The target is the Campylobacter protein GrpE: MSEDTNKNENVDNIPDNFDDNVSFTKLNEDVKDELALAKESLMRATADFENIKKRLEREKGEAVKFANESFARDLLPVIDALEIASNLQSGDDEIANKIKDGINLTIEQFKKCFEKYGIKEIRTDAEFNPEFHNAINYIESDEVESGKIAAVYQKGYLYNDRVLRPSMVVIAK

The starting nanobody, numbered sequentially along its chain, is: QVQLQESGGGLVQPGGSLRLSCAASGSISLFLAVGWYRQPPGKQREWVATIINDGKTLYADSVKGRFAISRDNAKNTVYLQMNDLKPEDTAVYYCNAFSESSESWGQGTQVTVSS

A model of the two together, with the target as the first chain:
Amino acid sequence: MSEDTNKNENVDNIPDNFDDNVSFTKLNEDVKDELALAKESLMRATADFENIKKRLEREKGEAVKFANESFARDLLPVIDALEIASNLQSGDDEIANKIKDGINLTIEQFKKCFEKYGIKEIRTDAEFNPEFHNAINYIESDEVESGKIAAVYQKGYLYNDRVLRPSMVVIAK
Amino acid sequence: QVQLQESGGGLVQPGGSLRLSCAASGSISLFLAVGWYRQPPGKQREWVATIINDGKTLYADSVKGRFAISRDNAKNTVYLQMNDLKPEDTAVYYCNAFSESSESWGQGTQVTVSS
Repeated sequence: MSEDTNKNENVDNIPDNFDDNVSFTKLNEDVKDELALAKESLMRATADFENIKKRLEREKGEAVKFANESFARDLLPVIDALEIASNLQSGDDEIANKIKDGINLTIEQFKKCFEKYGIKEIRTDAEFNPEFHNAINYIESDEVESGKIAAVYQKGYLYNDRVLRPSMVVIAK
Repeated sequence: QVQLQESGGGLVQPGGSLRLSCAASGSISLFLAVGWYRQPPGKQREWVATIINDGKTLYADSVKGRFAISRDNAKNTVYLQMNDLKPEDTAVYYCNAFSESSESWGQGTQVTVSS
């Protein structure tokens, strides 16, 4: 960068009766020094602004991604209640069976909405994983290998790969 | 906290049947699962059967085909139908209910299978 040709600088803050030759040269040096400081300050402020902008963009992305987490968690009891109602025994009662059909359609719409918002049921067809499952009972079973999930007491859900609620499971021992 | 009360125990001959009832003070549909445990004389309490709130049933191998668990949501009651009873089924039978945050137990009912 070329040097700034304005080198006027104020020496010792002497406000009155400047020596015309020495004061003018010193004022030119003072202006150049102030310009250099201002340029450095501007470059520092620009760098700070870019760092703040990057941080805010990251924070915005995370806020948008997880905006619905609390609402989604509060909806889980609703789908739980629907699934319980859909599994009630109704025998040959035609009206009750039609109601259950409507409930099943509602559950399917709930699941589609869940998928759209990144809500997924936690898998329980594999090994127990304490990150995703809570073991709340242990049973003896010839049908399920020791250490595997024998039954699901309550479905768990993920929200964009975070655990909203773990699955409540029974482990074969 | 929901209160559980068992009933239906008694003395029965081998091969006989009993039906145990577990009455809840609140709605049984709010539990994740309701089940039966038993404690034979001098032994640790052991699991017998469970009914999950979706209607699925689970049984210990020693009682499969002989015992049936069911529920009546209108009466807030879970039943254990015990058929073909054997002397080794002699125990105190406990009702147990499981929610997200708590586990509740009844006081137990004695079942004695003796010739």

All structures and binding outcomes here come from a model, and none has been measured.

What does S29A/E100H, in CDR1 and CDR3, do to the starting design? Predicted binding is about the same, so the start remains the baseline, the design on which edits are made. The pose shifts: Ala29 reaches target Leu88, while His100 meets target Pro77, giving up the hydrogen bond that Glu100 makes to target Gln154. The new contacts may simply offset the lost ones.

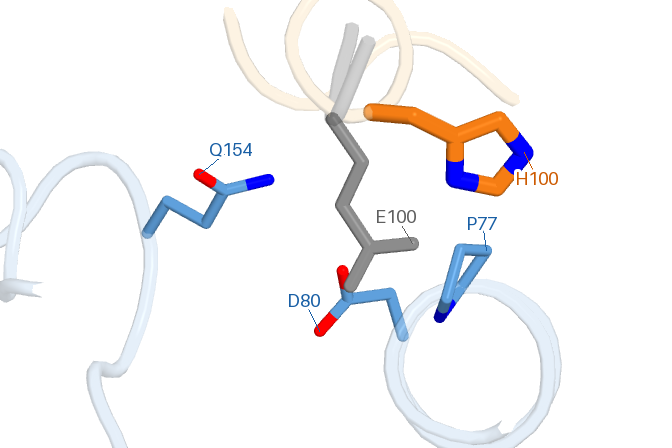
E100H near target Pro77, Asp80 and Gln154, with the old binder laid onto the new pose, the old side chain gray, the new one orange and target residues blue. Throughout, dashed lines are the polar contacts of just the one model drawn; the description keeps to bonds found in a majority of the models.

How does the nanobody fare with L32H/F98Y? It is predicted to bind much more weakly, and the baseline stays. In the baseline, binder Leu32 rests against target Gln154 and Met168, and binder Phe98 against target Ile136. Both edits add polarity to largely nonpolar contacts, but the variant has no reliable pose, and their effects cannot be separated.

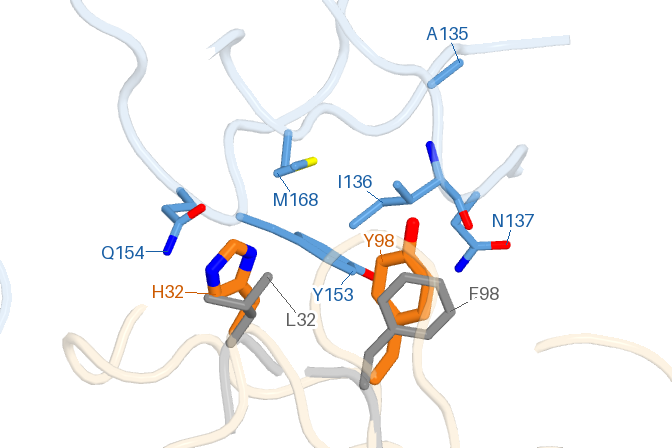
L32H/F98Y laid onto the earlier design's pose, near target Ile136, Tyr153, Gln154 and Met168.

What about L32Q on its own? Predicted binding is greatly reduced, and the edit is dropped. Again the nanobody cannot be placed with confidence. Since this single edit exchanges leucine for a polar amide of similar size, it suggests that the patch around target Met168 needs a hydrophobic partner.

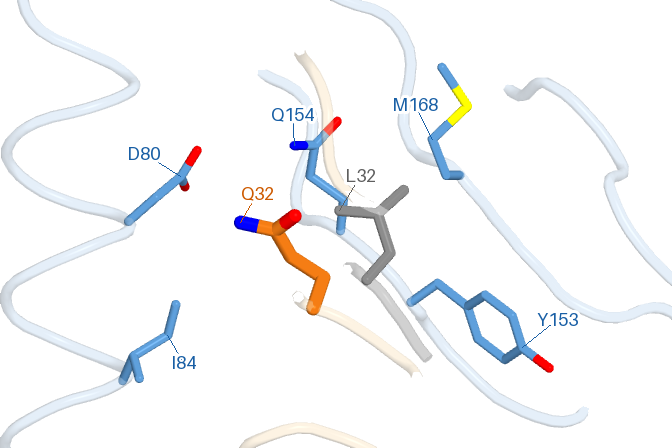
L32Q with target Asp80, Ile84, Tyr153, Gln154 and Met168.

And what does L32W do at the same position? This variant is predicted to bind more tightly and becomes the baseline. Trp32 keeps the contacts with target Gln154 and Met168 and extends to target Ile136 and Tyr153, so its broad ring probably covers the patch more fully than leucine can. Binder Phe98 also gains contact with target Tyr153. Binder Glu100 loses its hydrogen bond to target Gln154, which appears dispensable.

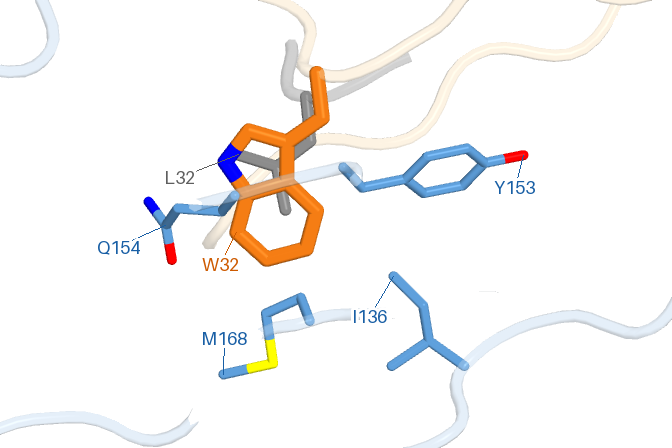
L32W among target Ile136, Tyr153, Gln154 and Met168.

With Trp32 in place, what follows from T50Q/D54N in CDR2? Predicted binding is greatly improved, and both edits join the baseline. Thr50 only lies against target Tyr153, whereas the longer Gln50 also forms a hydrogen bond to it. Asn54 removes a negative charge and, like the aspartate, just grazes target Asn87, now along with Val152. The new bond is a plausible cause, even though binder Tyr37 loses its own to target Asn137, but neither edit is tested alone.

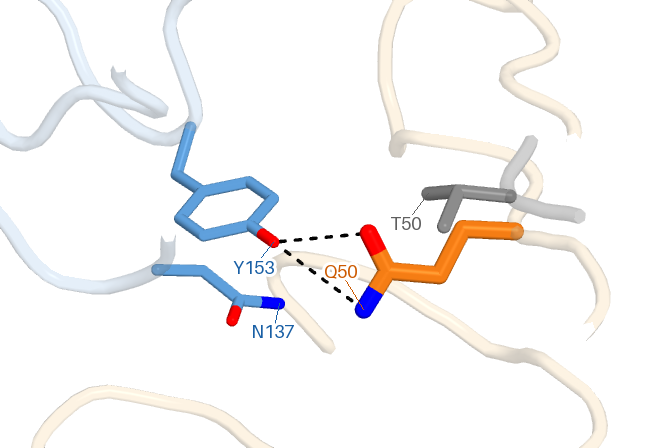
T50Q beside target Asn137 and Tyr153.

How does K56L, also in CDR2, compare? The nanobody is predicted to bind more weakly, so Lys56 is kept. The lysine sits against target Ala151, which the leucine scarcely reaches. A long, flexible side chain may span this gap better than a shorter, branched one, despite leucine being more hydrophobic.

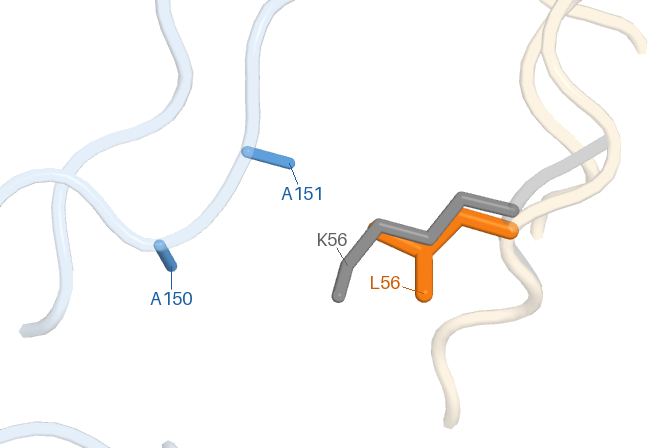
K56L beside target Ala150 and Ala151.

What happens with Q50Y/N54R? Predicted binding is sharply reduced, leaving the baseline as it is. No dependable pose emerges to explain this. A tyrosine may be too bulky where Gln50 bonds to target Tyr153, or an arginine may fit poorly near target Asn87 and Val152.

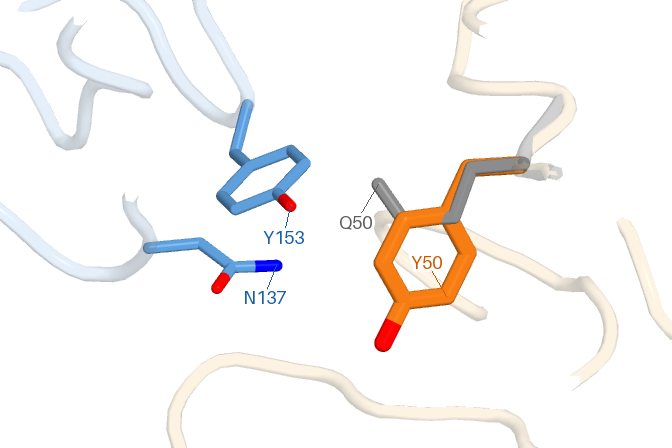
Q50Y laid onto the earlier design's pose, near target Asn137 and Tyr153.

What comes of rewriting part of CDR1 with S29L/L30F/F31L? The result is predicted to bind more tightly, and all three edits carry forward. Ser29 only brushes target Ile84, and Leu30 has no lasting contact; now Leu29 settles against Ile84, and Phe30 against target Ala81 and Ile84. Binder position 31 makes no stable contact in either form. Covering this nonpolar helix surface probably outweighs losses elsewhere, including contacts with target Ala151 and Leu88, though each edit's share is unknown.

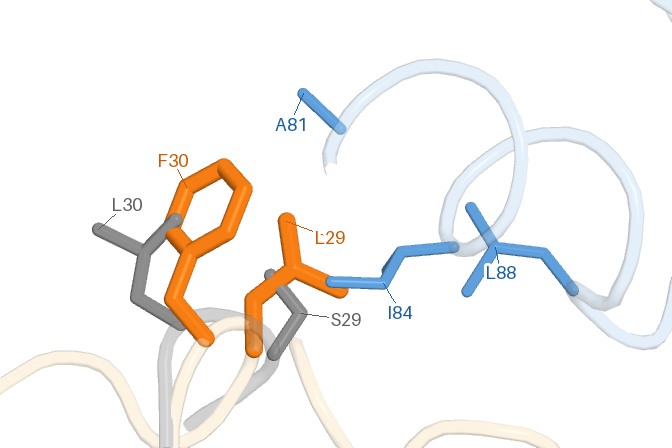
S29L/L30F with target Ala81, Ile84 and Leu88.

How does F30N/N53L/F98N, with an edit in each CDR, turn out? Predicted binding is much reduced, and none of the edits is kept. Asn30 loses the phenylalanine's hold on target Ala81 and Ile84. Asn98 still meets target Tyr153 but no longer Ile136 or Asn137, while Leu53 touches target Ile84 as Asn53 does. Replacing aromatic rings with small amides is the likeliest cost.

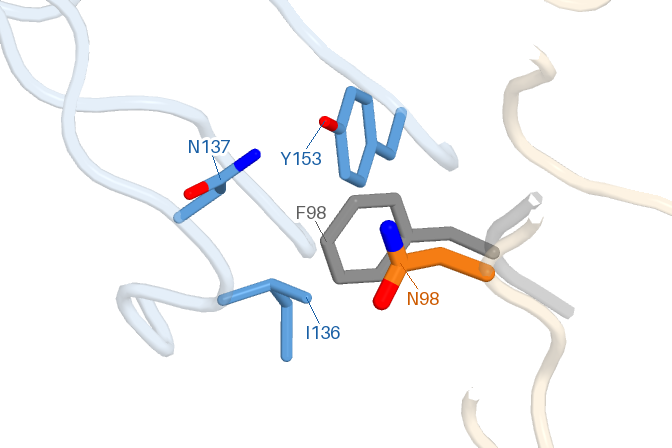
F98N with target Ile136, Asn137 and Tyr153.

What is the effect of I52S in CDR2? This variant is predicted to bind far more weakly, so Ile52 stays. The isoleucine leans on target Tyr153, whereas the small, polar serine finds no consistent partner. A new contact between binder Asn54 and target Asn87 does not compensate, suggesting that nonpolar bulk against the tyrosine matters a great deal.

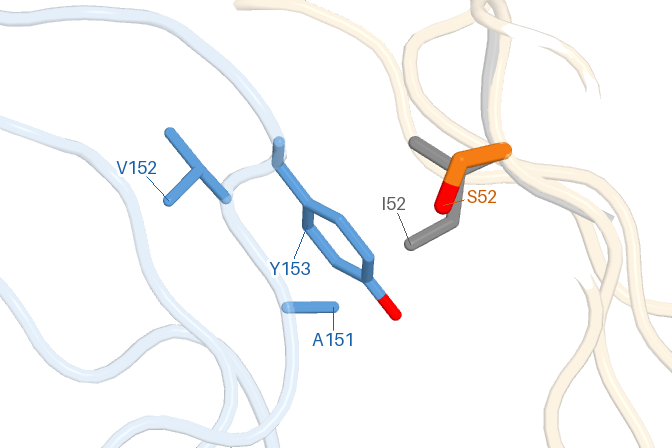
I52S near target Ala151, Val152 and Tyr153.

Where does L29Q/F30L/W32D in CDR1 lead? It leaves predicted binding greatly reduced, and the baseline stands. The nanobody takes a different pose, with Gln29 and Leu30 no longer holding target Ile84. Asp32 leaves the tryptophan's patch and lies against target Asn51, close to the like charge of target Asp48. Removing so much hydrophobic surface probably costs the loop its anchorage.

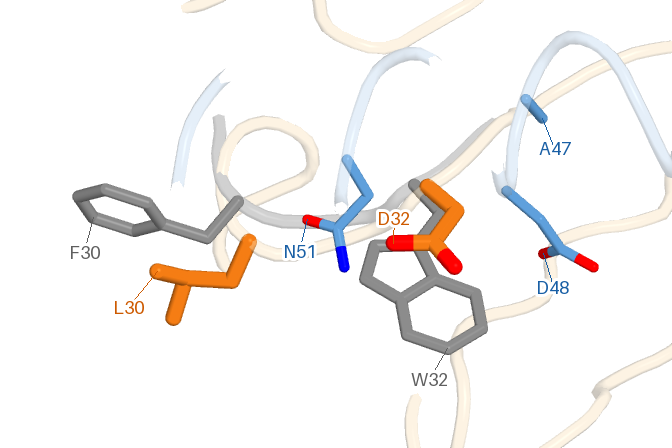
W32D/F30L near target Ala47, Asp48 and Asn51, with the old binder laid onto the new pose.

What if the only edit is L29V? Predicted binding is essentially unchanged, and the baseline keeps Leu29. Valine contacts target Leu88 instead of Ile84, exchanging one nonpolar neighbour for another. This position seems to allow some variation in size.

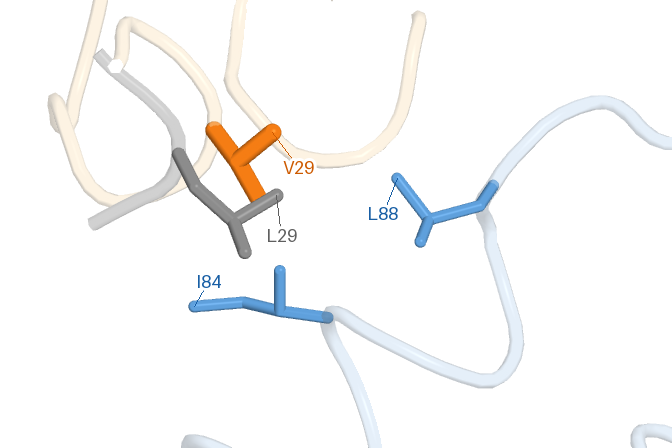
L29V with target Ile84 and Leu88.

How does F30V/I52T/F98Y perform? It is predicted to bind much more weakly and is set aside. Val30 loses the contacts with target Ala81 and Ile84. Thr52 still touches target Tyr153, though it offers less nonpolar surface than isoleucine. Tyr98 retains the phenylalanine's contacts and adds a hydrogen bond to target Asn137. The contacts point most directly to position 30, but any of the edits could contribute, and the extra bond does not rescue the combination.

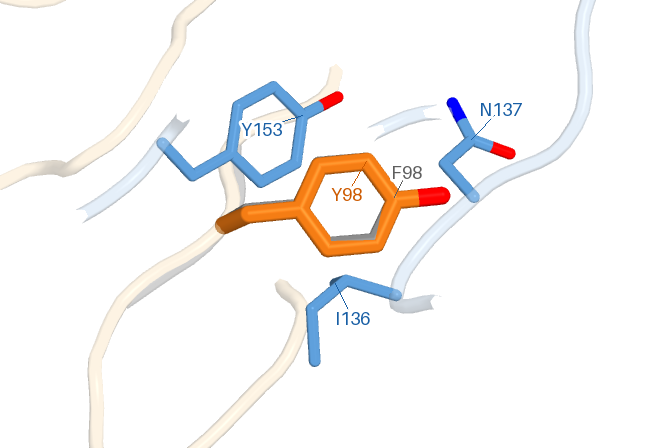
F98Y with target Ile136, Asn137 and Tyr153.

What does N53W bring to CDR2? Predicted binding stays about level, so Asn53 remains. Beyond the existing contact with target Ile84, the tryptophan reaches target Glu83 and Tyr153 and forms hydrogen bonds to the backbone of target Val152 and Tyr153. These contacts do not explain the outcome: a fuller interface need not be predicted to bind more tightly.

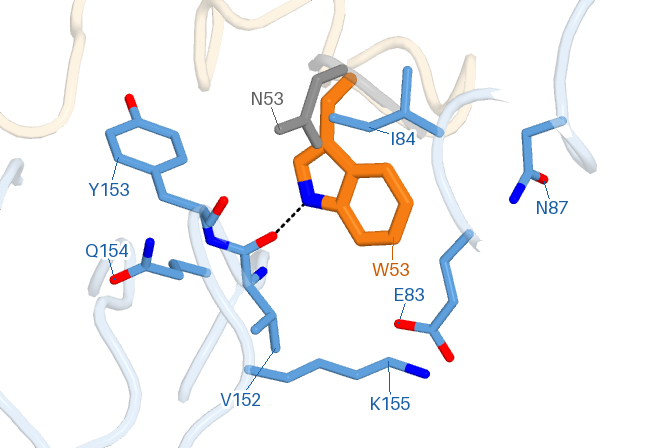
N53W among target Glu83, Ile84, Asn87, Val152 and Tyr153.

How does the baseline respond to F30Y/I52K? Predicted binding is heavily reduced, and both edits are discarded. With no trustworthy pose, the cause is uncertain. Lysine would put a charge where Ile52 lies against target Tyr153, and tyrosine would add a hydroxyl where Phe30 meets target Ala81 and Ile84; either could be costly to bury.

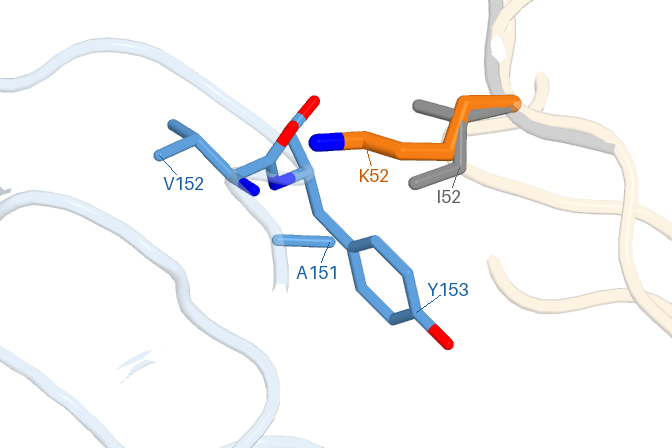
I52K laid onto the earlier design's pose, near target Ala151, Val152 and Tyr153.

The best design overall carries S29L/L30F/F31L/W32 in CDR1, the tryptophan coming from L32W, and T50Q/D54N in CDR2. It is predicted to bind much more tightly than the start, and its sequence is: QVQLQESGGGLVQPGGSLRLSCAASGSILFLWAVGWYRQPPGKQREWVAQIINNGKTLYADSVKGRFAISRDNAKNTVYLQMNDLKPEDTAVYYCNAFSESSESWGQGTQVTVSS

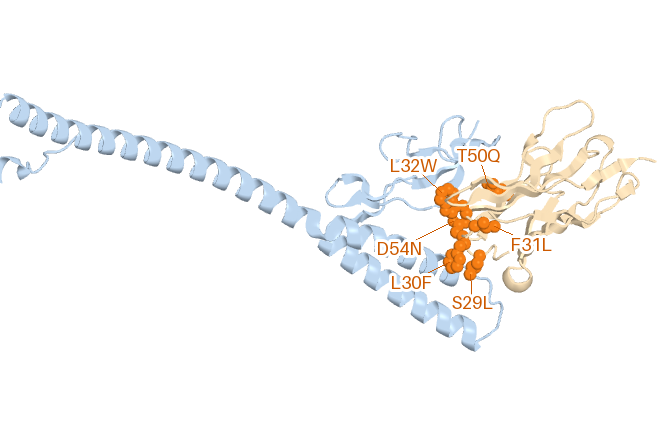
The whole final complex, with the target pale blue, the binder pale orange and side chains that differ from the start as orange spheres.

The predictions favor a binder that surrounds target Tyr153 and covers the nonpolar surfaces nearby. The clearest evidence is for a large hydrophobic side chain at binder position 32, where tryptophan spans target Ile136, Tyr153, Gln154 and Met168, and for nonpolar bulk at binder position 52. Lysine is preferred to leucine at position 56. Combined edits also support binder Phe30 against target Ala81 and Ile84, binder Gln50 bonding to target Tyr153 with Asn54 alongside in the same loop, and keeping binder Phe98 against target Ile136. Binder positions 29 and 53 are more forgiving, accepting leucine or valine and asparagine or tryptophan, respectively.

The unedited framework completes the modelled interface: binder Tyr37 bonds to target Asn137, binder Trp47 rests on target Ile139, and binder Lys64 forms salt bridges with target Asp142 and Glu143. The predictions argue against polar or charged replacements at binder positions 32 and 52, against combinations that shrink Phe30 or Phe98, and against assuming that an added contact or hydrogen bond is in itself a gain.